The target is a DUF3846 domain-containing protein.

Target sequence: MSTTCTALIVPARLSQPVRTETIIPSLPTLQALVEGNIEAITRGEWHAYLNEEGKIINLPANIRAGHLFRETGLYLNDIFCGDVVFLGQGTHGEEADVPDYLIGLAEDLFDAQLSA

Starting binder sequence: SYEEAIKKYEKVLKFLLKQEEFDQKTKNLIAQILWQAKLKFPKKKAKKLLNSIKELADWEEDIYSMIEELIEILEEEIEEEENN

Co-folded model of the target and the binder:
Amino acid sequence: MSTTCTALIVPARLSQPVRTETIIPSLPTLQALVEGNIEAITRGEWHAYLNEEGKIINLPANIRAGHLFRETGLYLNDIFCGDVVFLGQGTHGEEADVPDYLIGLAEDLFDAQLSA
Amino acid sequence: SYEEAIKKYEKVLKFLLKQEEFDQKTKNLIAQILWQAKLKFPKKKAKKLLNSIKELADWEEDIYSMIEELIEILEEEIEEEENN
Repeated sequence: MSTTCTALIVPARLSQPVRTETIIPSLPTLQALVEGNIEAITRGEWHAYLNEEGKIINLPANIRAGHLFRETGLYLNDIFCGDVVFLGQGTHGEEADVPDYLIGLAEDLFDAQLSA
Repeated sequence: SYEEAIKKYEKVLKFLLKQEEFDQKTKNLIAQILWQAKLKFPKKKAKKLLNSIKELADWEEDIYSMIEELIEILEEEIEEEENN
């Protein structure tokens, strides 16, 4: 069975709108999306991938991802750098579609229409 | 007091905005300070600070856009607090 997921992508550069993409959530695909080696932040029904060296190589600060993290109850003090990819998490840790409520929250926070 | 802390933040932000070498590292330092100000100060005071810095940052698109986004976030949070 082909394994594709809907991802919510929050670019660091504000000139790039938040978007959804259907992806195969493989390591190479995730590395390409964040332009480097990945690290993960896990929160219940979702997790987020970002560049593990984003601060070190001075990728742009990601205000929208920081805001989204806090709106979901993840109160991190530092801002993250680089693009952020949100995916859902299955009961056995498998990749899944990003939850609909996270898409809706991003639409509300960032005045976006995230259509299929 | 918040007023004294805000003046210190404003002073540092103005200093960073005047750096002759204005690279991405400097932008990220500014972004971190703006983010911390948003988290630390009462929302209306943070908004006032951000508005004052916005006028000084109009020559730099990335910082200007970031300040506008942060102000919009603060405005929504203020409205939510006032509505419940």

Every structure and binding outcome described here comes from computation, not from experiment.

## Trial 1: positions 24, 28 and 32

The predicted verdict on Gln24Met/Asn28Val/Gln32His is greatly reduced binding. On helix 2 of the starting binder, Gln24 rests against target Asn58 and Pro60, Asn28 hydrogen-bonds to the backbone of target Leu59 and Ala61, and Gln32 hydrogen-bonds to target Asp78. The variant cannot be placed reliably on the target. A valine side chain cannot make the asparagine's hydrogen bonds, which is a plausible cause, although any of the edits could contribute. The starting sequence remains the working design.

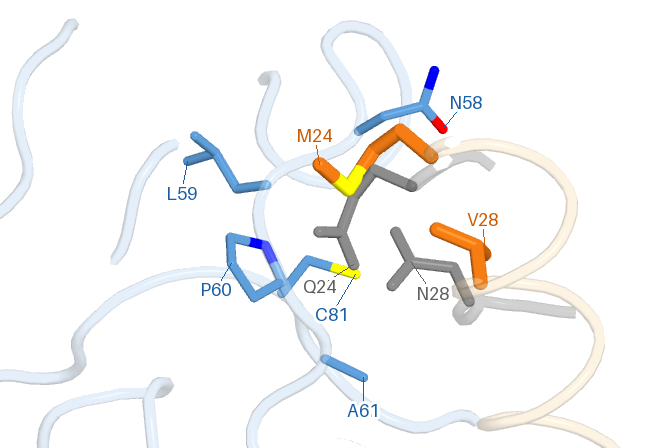
Asn28Val and Gln24Met laid onto the earlier pose, with old side chains in gray, new ones in orange, and target Asn58, Leu59, Pro60 and Ala61 in blue. The close-ups each come from a single predicted structure, whose polar contacts are dashed; only those that persist from model to model count as bonds in the text.

## Trial 2: position 65

For Ser65Asp, the model expects binding to hold. Binder Ser65, on helix 4, only grazes target Leu14, and aspartate does the same, so the added charge seems to have little to act on. The edit is not kept.

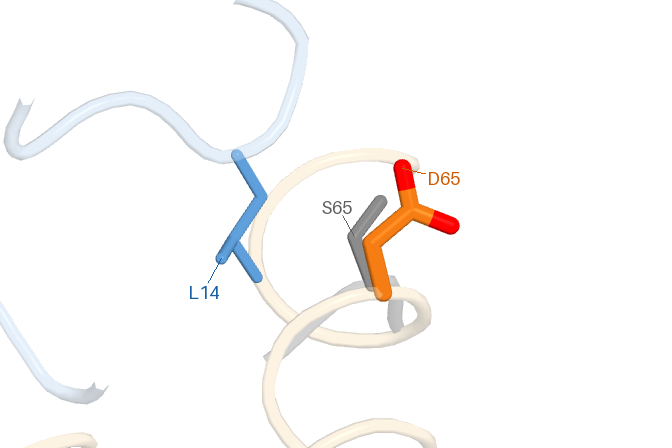
Ser65Asp beside target Leu14.

## Trial 3: positions 38, 55 and 69

Here Lys38Arg/Glu55Asp/Glu69Phe raises predicted binding sharply. On helix 4, binder Glu69 lies against target Leu14 and Ile63, greasy company for a carboxylate. Phenylalanine keeps Ile63 and reaches target Arg64, His67 and Phe110, where aliphatic and aromatic surfaces should suit a flat, nonpolar ring. Elsewhere, binder Asn28, Trp35 and Ser65 gain packing against target Pro60, His67 and Leu14, respectively.

Binder Arg38, on helix 2, brings a positive charge near target Arg70, hardly an obvious benefit, and position 55, on helix 3, has no lasting contact before or after. I therefore suspect the phenylalanine, though it is not tested alone. All three edits enter the working design.

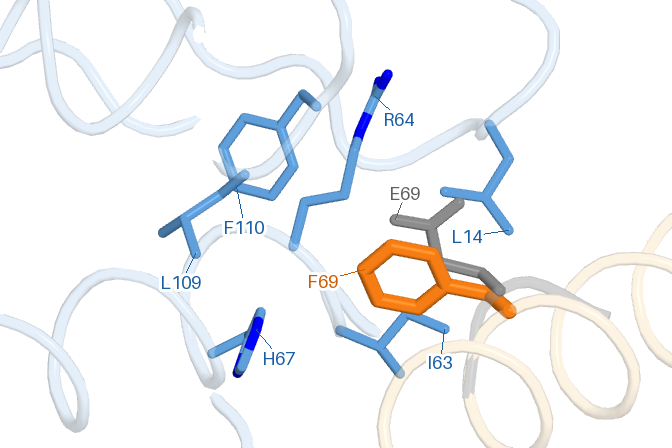
Glu69Phe among target Leu14, Ile63, Arg64, His67 and Phe110.

## Trial 4: positions 36, 65 and 66

The Gln36Glu/Ser65Tyr/Met66Val variant is predicted to bind the target worse. Binder Gln36, on helix 2, hydrogen-bonds to the backbone of target Asn77; glutamate, which lacks the amide donor, loses that contact. Binder Tyr65 and Val66 still meet target Leu14 and Ile63, respectively. Binder Gln32 also loses its bond to target Asp78, while binder Gln24 gains one to target Arg13. The lost bonds may explain the decline, as may the shorter side chain at 66. The edits are dropped.

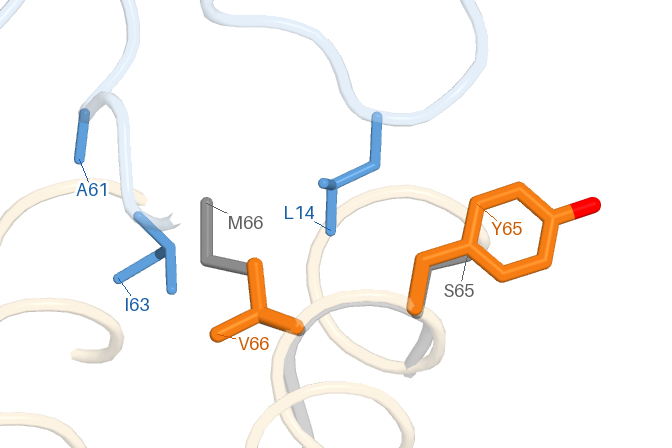
Met66Val and Ser65Tyr near target Leu14, Ala61 and Ile63.

## Trial 5: positions 25, 57 and 69

The computed verdict on Lys25Tyr/Ala57Gly/Phe69Glu is much weaker binding. Back as glutamate, binder residue 69 gives up target Arg64, His67 and Phe110 and lies against Leu14 and Ile63 again. Binder Asn28 and Leu39 also lose their packing on target Pro60 and Asn77. Binder Tyr25 keeps the lysine's contact with target Asn58, and position 57 stays off the interface. This points to the missing ring, although glycine could also loosen helix 3. The working design stands.

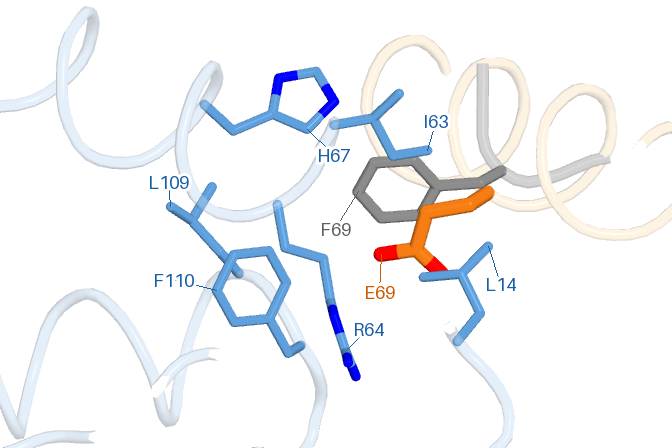
Phe69Glu with target Leu14, Ile63, Arg64, His67 and Phe110.

## Trial 6: position 4

For Glu4Lys, the model expects binding to rise. The position is on binder helix 1, and neither side chain makes a persistent contact with the target, so the contacts do not explain the gain. A long-range effect of reversing the charge is possible, but that is a guess. Lys4 joins the working design.

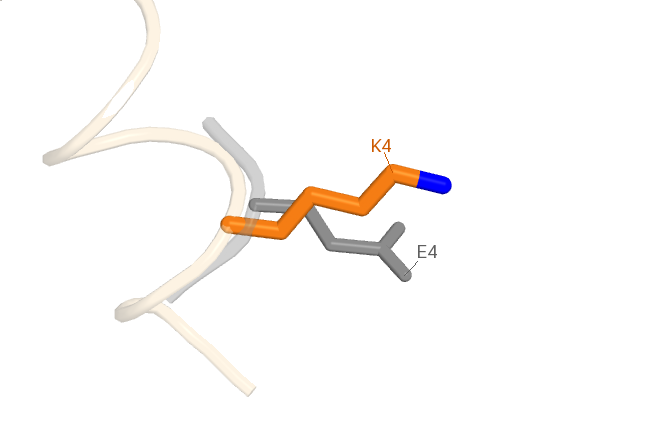
Glu4Lys, with no target residue near enough to draw.

## Trial 7: positions 3, 66 and 67

Here Glu3Asp/Met66Ile/Ile67Val keeps modelled binding steady. Isoleucine at binder position 66 covers target Ile63 as methionine does, apparently an even hydrophobic trade, and binder positions 3 and 67 stay out of contact. Binder Phe69 exchanges target His67 for Leu14 with no evident net cost. Nothing is carried forward.

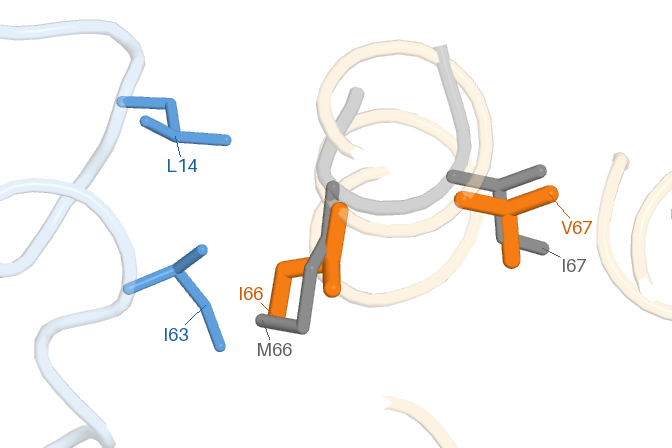
Met66Ile and Ile67Val with target Leu14 and Ile63.

## Trial 8: positions 24, 35 and 77

The Gln24Ile/Trp35Gln/Glu77His variant is expected to bind far worse. In the working design, Trp35 on helix 2 spreads across target Gly66, His67, Arg70 and Ile79 and hydrogen-bonds to the backbone of target Asn77. Glutamine can donate a hydrogen bond but cannot replace the indole's broad face, which is probably a major reason the variant has no dependable bound arrangement. The other edits complicate that reading, since binder Gln24 touches target Pro60 and binder Glu77 sits near the like-charged target Glu71. The set is discarded.

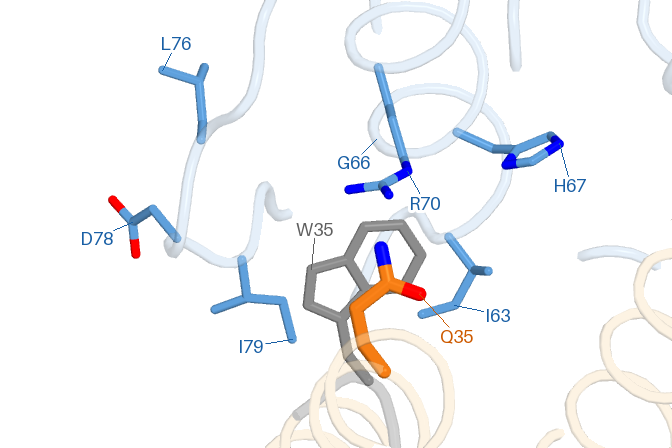
Trp35Gln with target Gly66, His67, Arg70 and Ile79.

## Trial 9: positions 66, 72 and 76

The predicted verdict on Met66Ile/Glu72Ser/Glu76Ser is essentially unchanged binding. Binder Ile66 again preserves the contact with target Ile63. Positions 72 and 76, further along helix 4, do not engage the target as glutamate or as serine. The working design stays as it is.

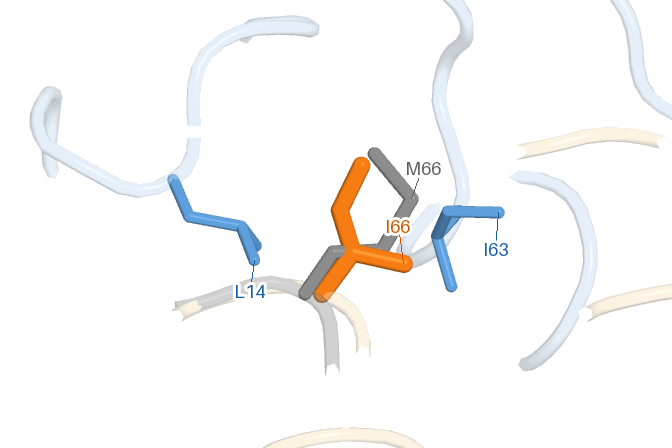
Met66Ile beside target Leu14 and Ile63.

## Trial 10: position 20

For Glu20Pro, the model expects binding to fall. Neither residue contacts the target from this binder loop, so the interface offers no direct explanation. Proline restricts the backbone and might disturb the approach to helix 2. The glutamate stays.

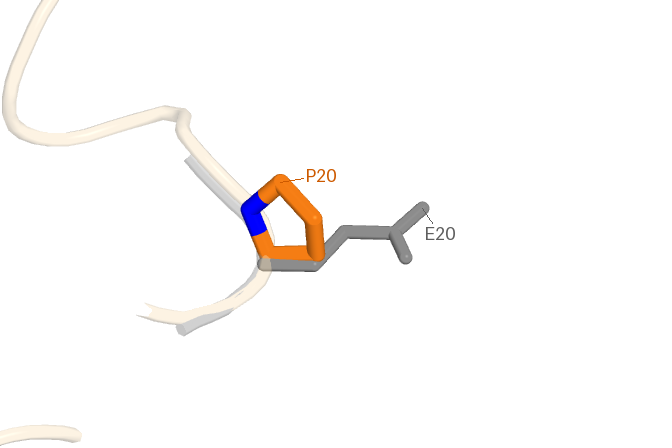
Glu20Pro, with no target residue within drawing range.

## Trial 11: positions 25, 66 and 69

Here Lys25Gly/Met66Arg/Phe69Met lowers predicted binding severely. The complex becomes too uncertain to read new contacts, but the old ones suggest several problems. Arginine puts a charge where binder Met66 meets target Ile63, methionine lacks the ring that binder Phe69 sets against target His67 and Phe110, and glycine removes the side chain that touches target Asn58. None is adopted.

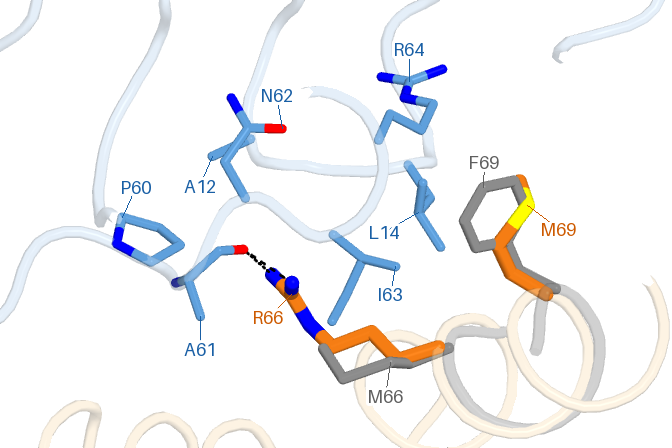
Phe69Met and Met66Arg near target Leu14, Pro60, Ile63 and Arg64.

## Trial 12: position 58

The Asp58Lys variant is predicted to bind about equally well. Binder position 58, on helix 3, has no regular partner on the target with either charge. Evidently, replacing an acid with lysine away from the interface does not always help as it does at position 4. The edit is left out.

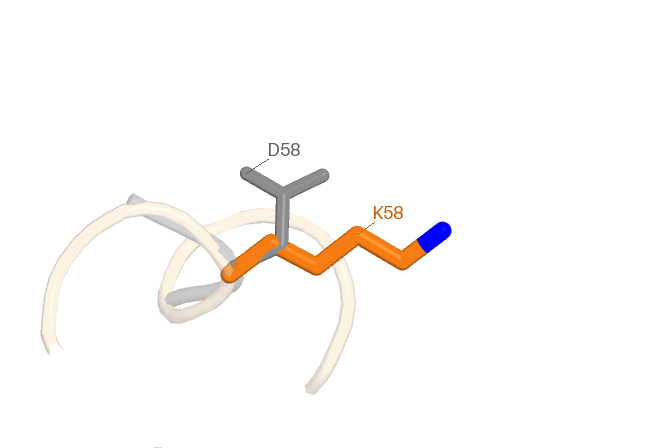
Asp58Lys, with no target residue close enough to show.

## Trial 13: position 65

The computed verdict on Ser65Asp, now made in the current working design, is little change in binding. Binder Ser65 now sits more firmly against target Leu14, and aspartate keeps that contact. The position seems to accept either small polar residue, and serine is retained.

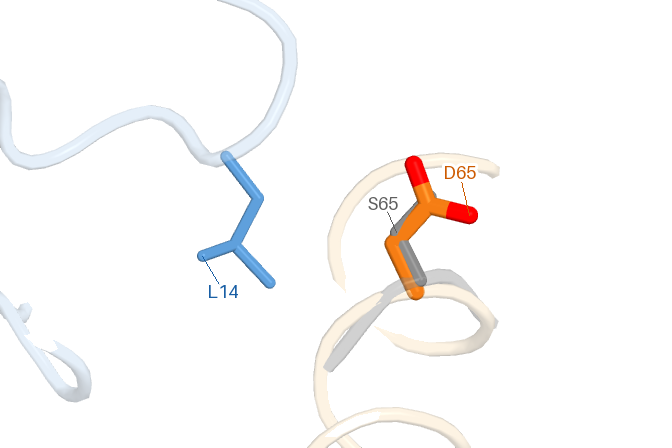
Ser65Asp next to target Leu14.

## Trial 14: positions 28, 66 and 69

For Asn28Trp/Met66Val/Phe69Thr, the model expects binding to fall steeply. No convincing docked structure emerges. Binder Asn28 fits against target Pro60 while bonding to the backbone on either side of it, a geometry tryptophan is unlikely to reproduce. Meanwhile, valine and threonine offer less nonpolar surface than binder Met66 and Phe69 to the patch around target Ile63. Both contact helices may suffer, and the edits are set aside.

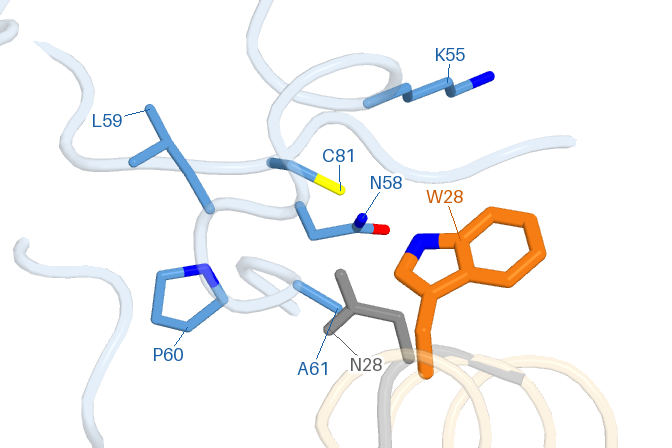
Asn28Trp laid onto the earlier pose, near target Asn58, Leu59, Pro60 and Ala61.

## Trial 15: positions 24, 25 and 28

Here Gln24Tyr/Lys25Leu/Asn28Tyr greatly lowers expected binding. The original binder residues all face the target loop from Asn58 to Ala61, and with their replacements the binder's placement becomes unreliable. My reading is that exposed backbone suits a compact amide, whereas tyrosines may crowd it. Keeping binder Trp35 and Phe69 is not enough to compensate. The working design is unchanged.

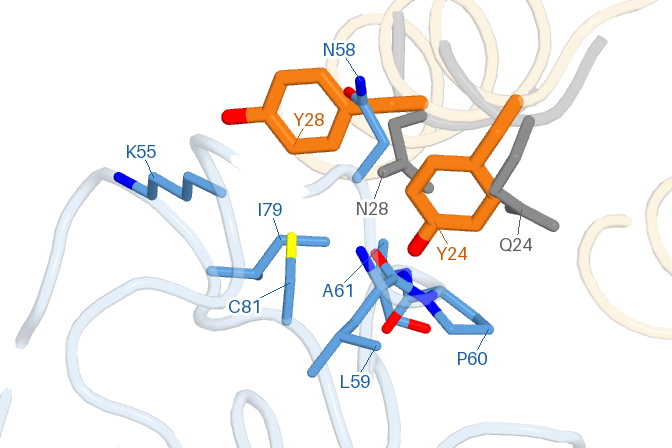
Gln24Tyr and Asn28Tyr laid onto the earlier pose, with target Asn58, Leu59, Pro60 and Ala61.

## Trial 16: positions 25, 31 and 70

The Lys25Asn/Ala31Ile/Leu70His variant binds far worse in the prediction. Its position on the target is unresolved, so the explanation rests on the old contacts. Binder Ala31, on helix 2, only brushes target Ala61 and Ile79, but that need not mean there is room for isoleucine. Histidine puts a polar ring where binder Leu70 meets target Ile63, and asparagine may alter the contact of binder residue 25 with target Asn58. These effects cannot be separated, and the variant is dropped.

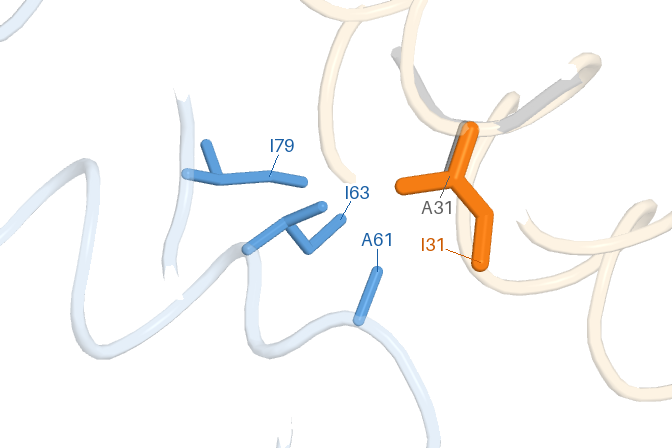
Ala31Ile laid onto the earlier pose, beside target Ala61, Ile63 and Ile79.

## Trial 17: positions 25, 32 and 69

The predicted verdict on Lys25Thr/Gln32Arg/Phe69Glu is a large loss of binding. Binder Thr25 turns a packing contact with target Asn58 into a hydrogen bond. Binder Arg32 replaces the glutamine's hydrogen bond to target Asp78 with a salt bridge, though it also approaches the positive target Lys55. Against this, binder Glu69 retains only target Ile63, and binder Trp35 loses its bond to the backbone of target Asn77. The new polar contacts apparently cannot pay for those losses, and the edits are not kept.

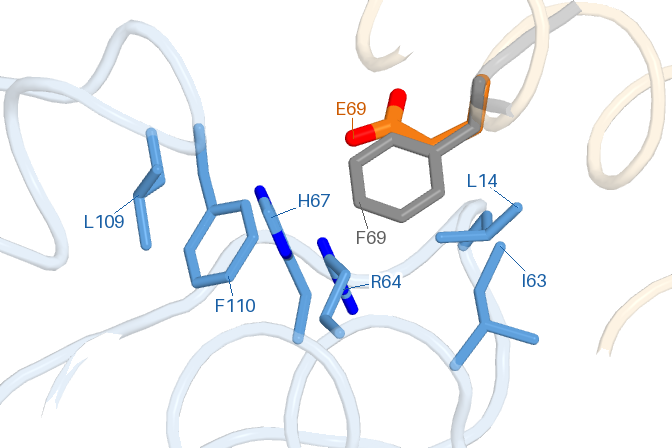
Phe69Glu among target Ile63, Arg64, His67 and Phe110.

## Trial 18: positions 65, 69 and 73

For Ser65Asp/Phe69Ala/Ile73Leu, the model expects binding to drop a long way. Binder Ala69 loses the ring's contacts and, like Asp65, merely skims target Leu14, while binder Leu73 keeps the isoleucine's contact with target His67. Binder Asn28 no longer packs against target Pro60. New hydrogen bonds, from binder Gln32 to the backbone of target Ile79 and from binder Arg38 to target His67, do not rescue the variant. Since Ser65Asp alone is neutral and Ile73Leu is conservative, losing the ring is the likeliest cause. The working design stands.

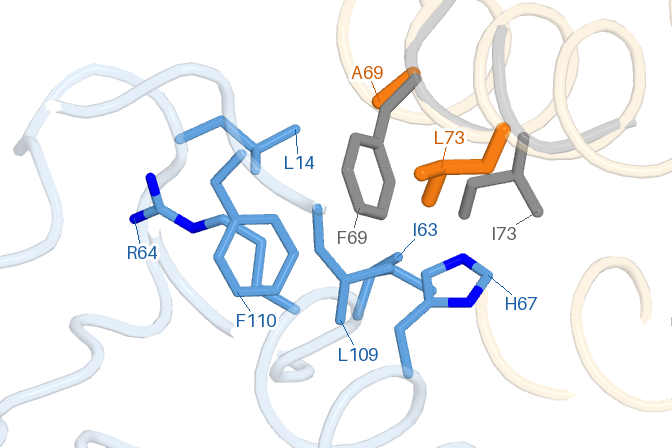
Phe69Ala and Ile73Leu with target Leu14, Ile63, His67 and Phe110.

## Trial 19: position 33

Here Ile33Val keeps predicted binding level. Although it lies on binder helix 2, position 33 makes no sustained target contact with either residue, so trimming a carbon appears to matter little. Isoleucine stays.

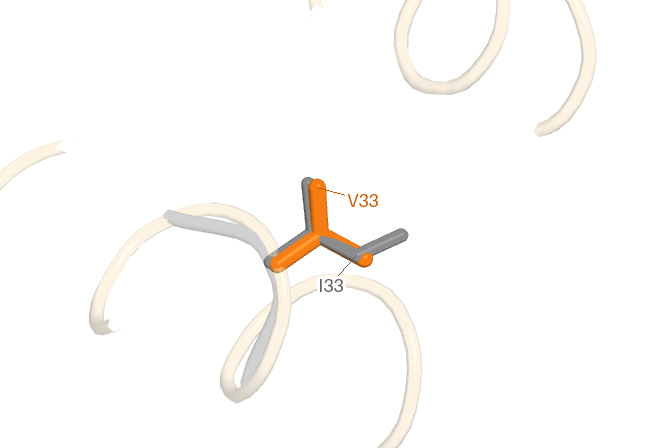
Ile33Val, with no target residue near enough to include.

## The final design

The best design is the working design from trial 6, carrying Glu4Lys/Lys38Arg/Glu55Asp/Glu69Phe. It is predicted to bind far better than the starting binder, and its interface is modelled with confidence.

Final binder sequence: SYEKAIKKYEKVLKFLLKQEEFDQKTKNLIAQILWQARLKFPKKKAKKLLNSIKDLADWEEDIYSMIEFLIEILEEEIEEEENN

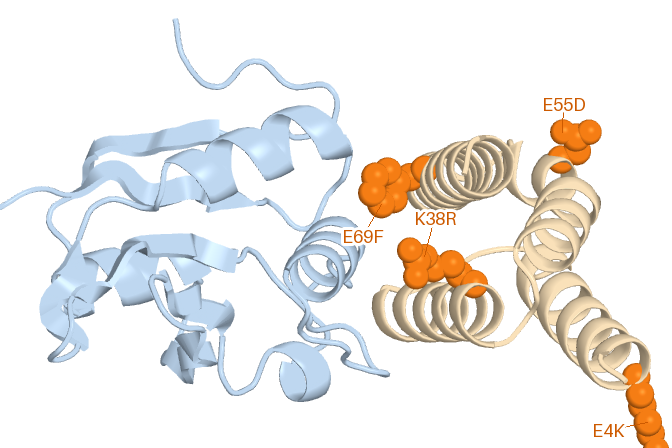
The whole final complex, with the target in pale blue, the binder in pale orange, and side chains that differ from the start as orange spheres.

## What this target wants

The predictions favor an interface carried by binder helices 2 and 4, each with an aromatic anchor. On helix 4, Phe69 lies against target Ile63, Arg64, His67 and Phe110. Every variant that replaces it fares far worse, although always in company with other edits. Nonpolar binder residues support it: Met66 and Leu70 on target Ile63, and Ile73 on target His67. Isoleucine is tolerated at binder position 66, as is aspartate at 65.

On helix 2, the favored arrangement puts Trp35 across target Gly66, His67, Arg70 and Ile79, with binder Leu39 alongside and amides facing the target's loops. Binder Asn28 bonds to the backbone of target Leu59 and Ala61, binder Gln32 to target Asp78, and binder Gln36 to the backbone of target Asn77. Binder Gln24 and Lys25 add packing against target Pro60 and Asn58. Away from the interface, lysine is favored at binder position 4 for reasons the contacts do not reveal. Binder Arg38 and Glu77 remain near like charges on the target, and neither is shown to be needed.

The predictions argue against removing either aromatic anchor, replacing Asn28 with a hydrophobic or bulky residue, and putting proline at binder position 20. More tentatively, since the evidence comes from combined edits, they disfavor enlarging binder Ala31 and placing charged or polar side chains at binder positions 66 and 70, against target Ile63.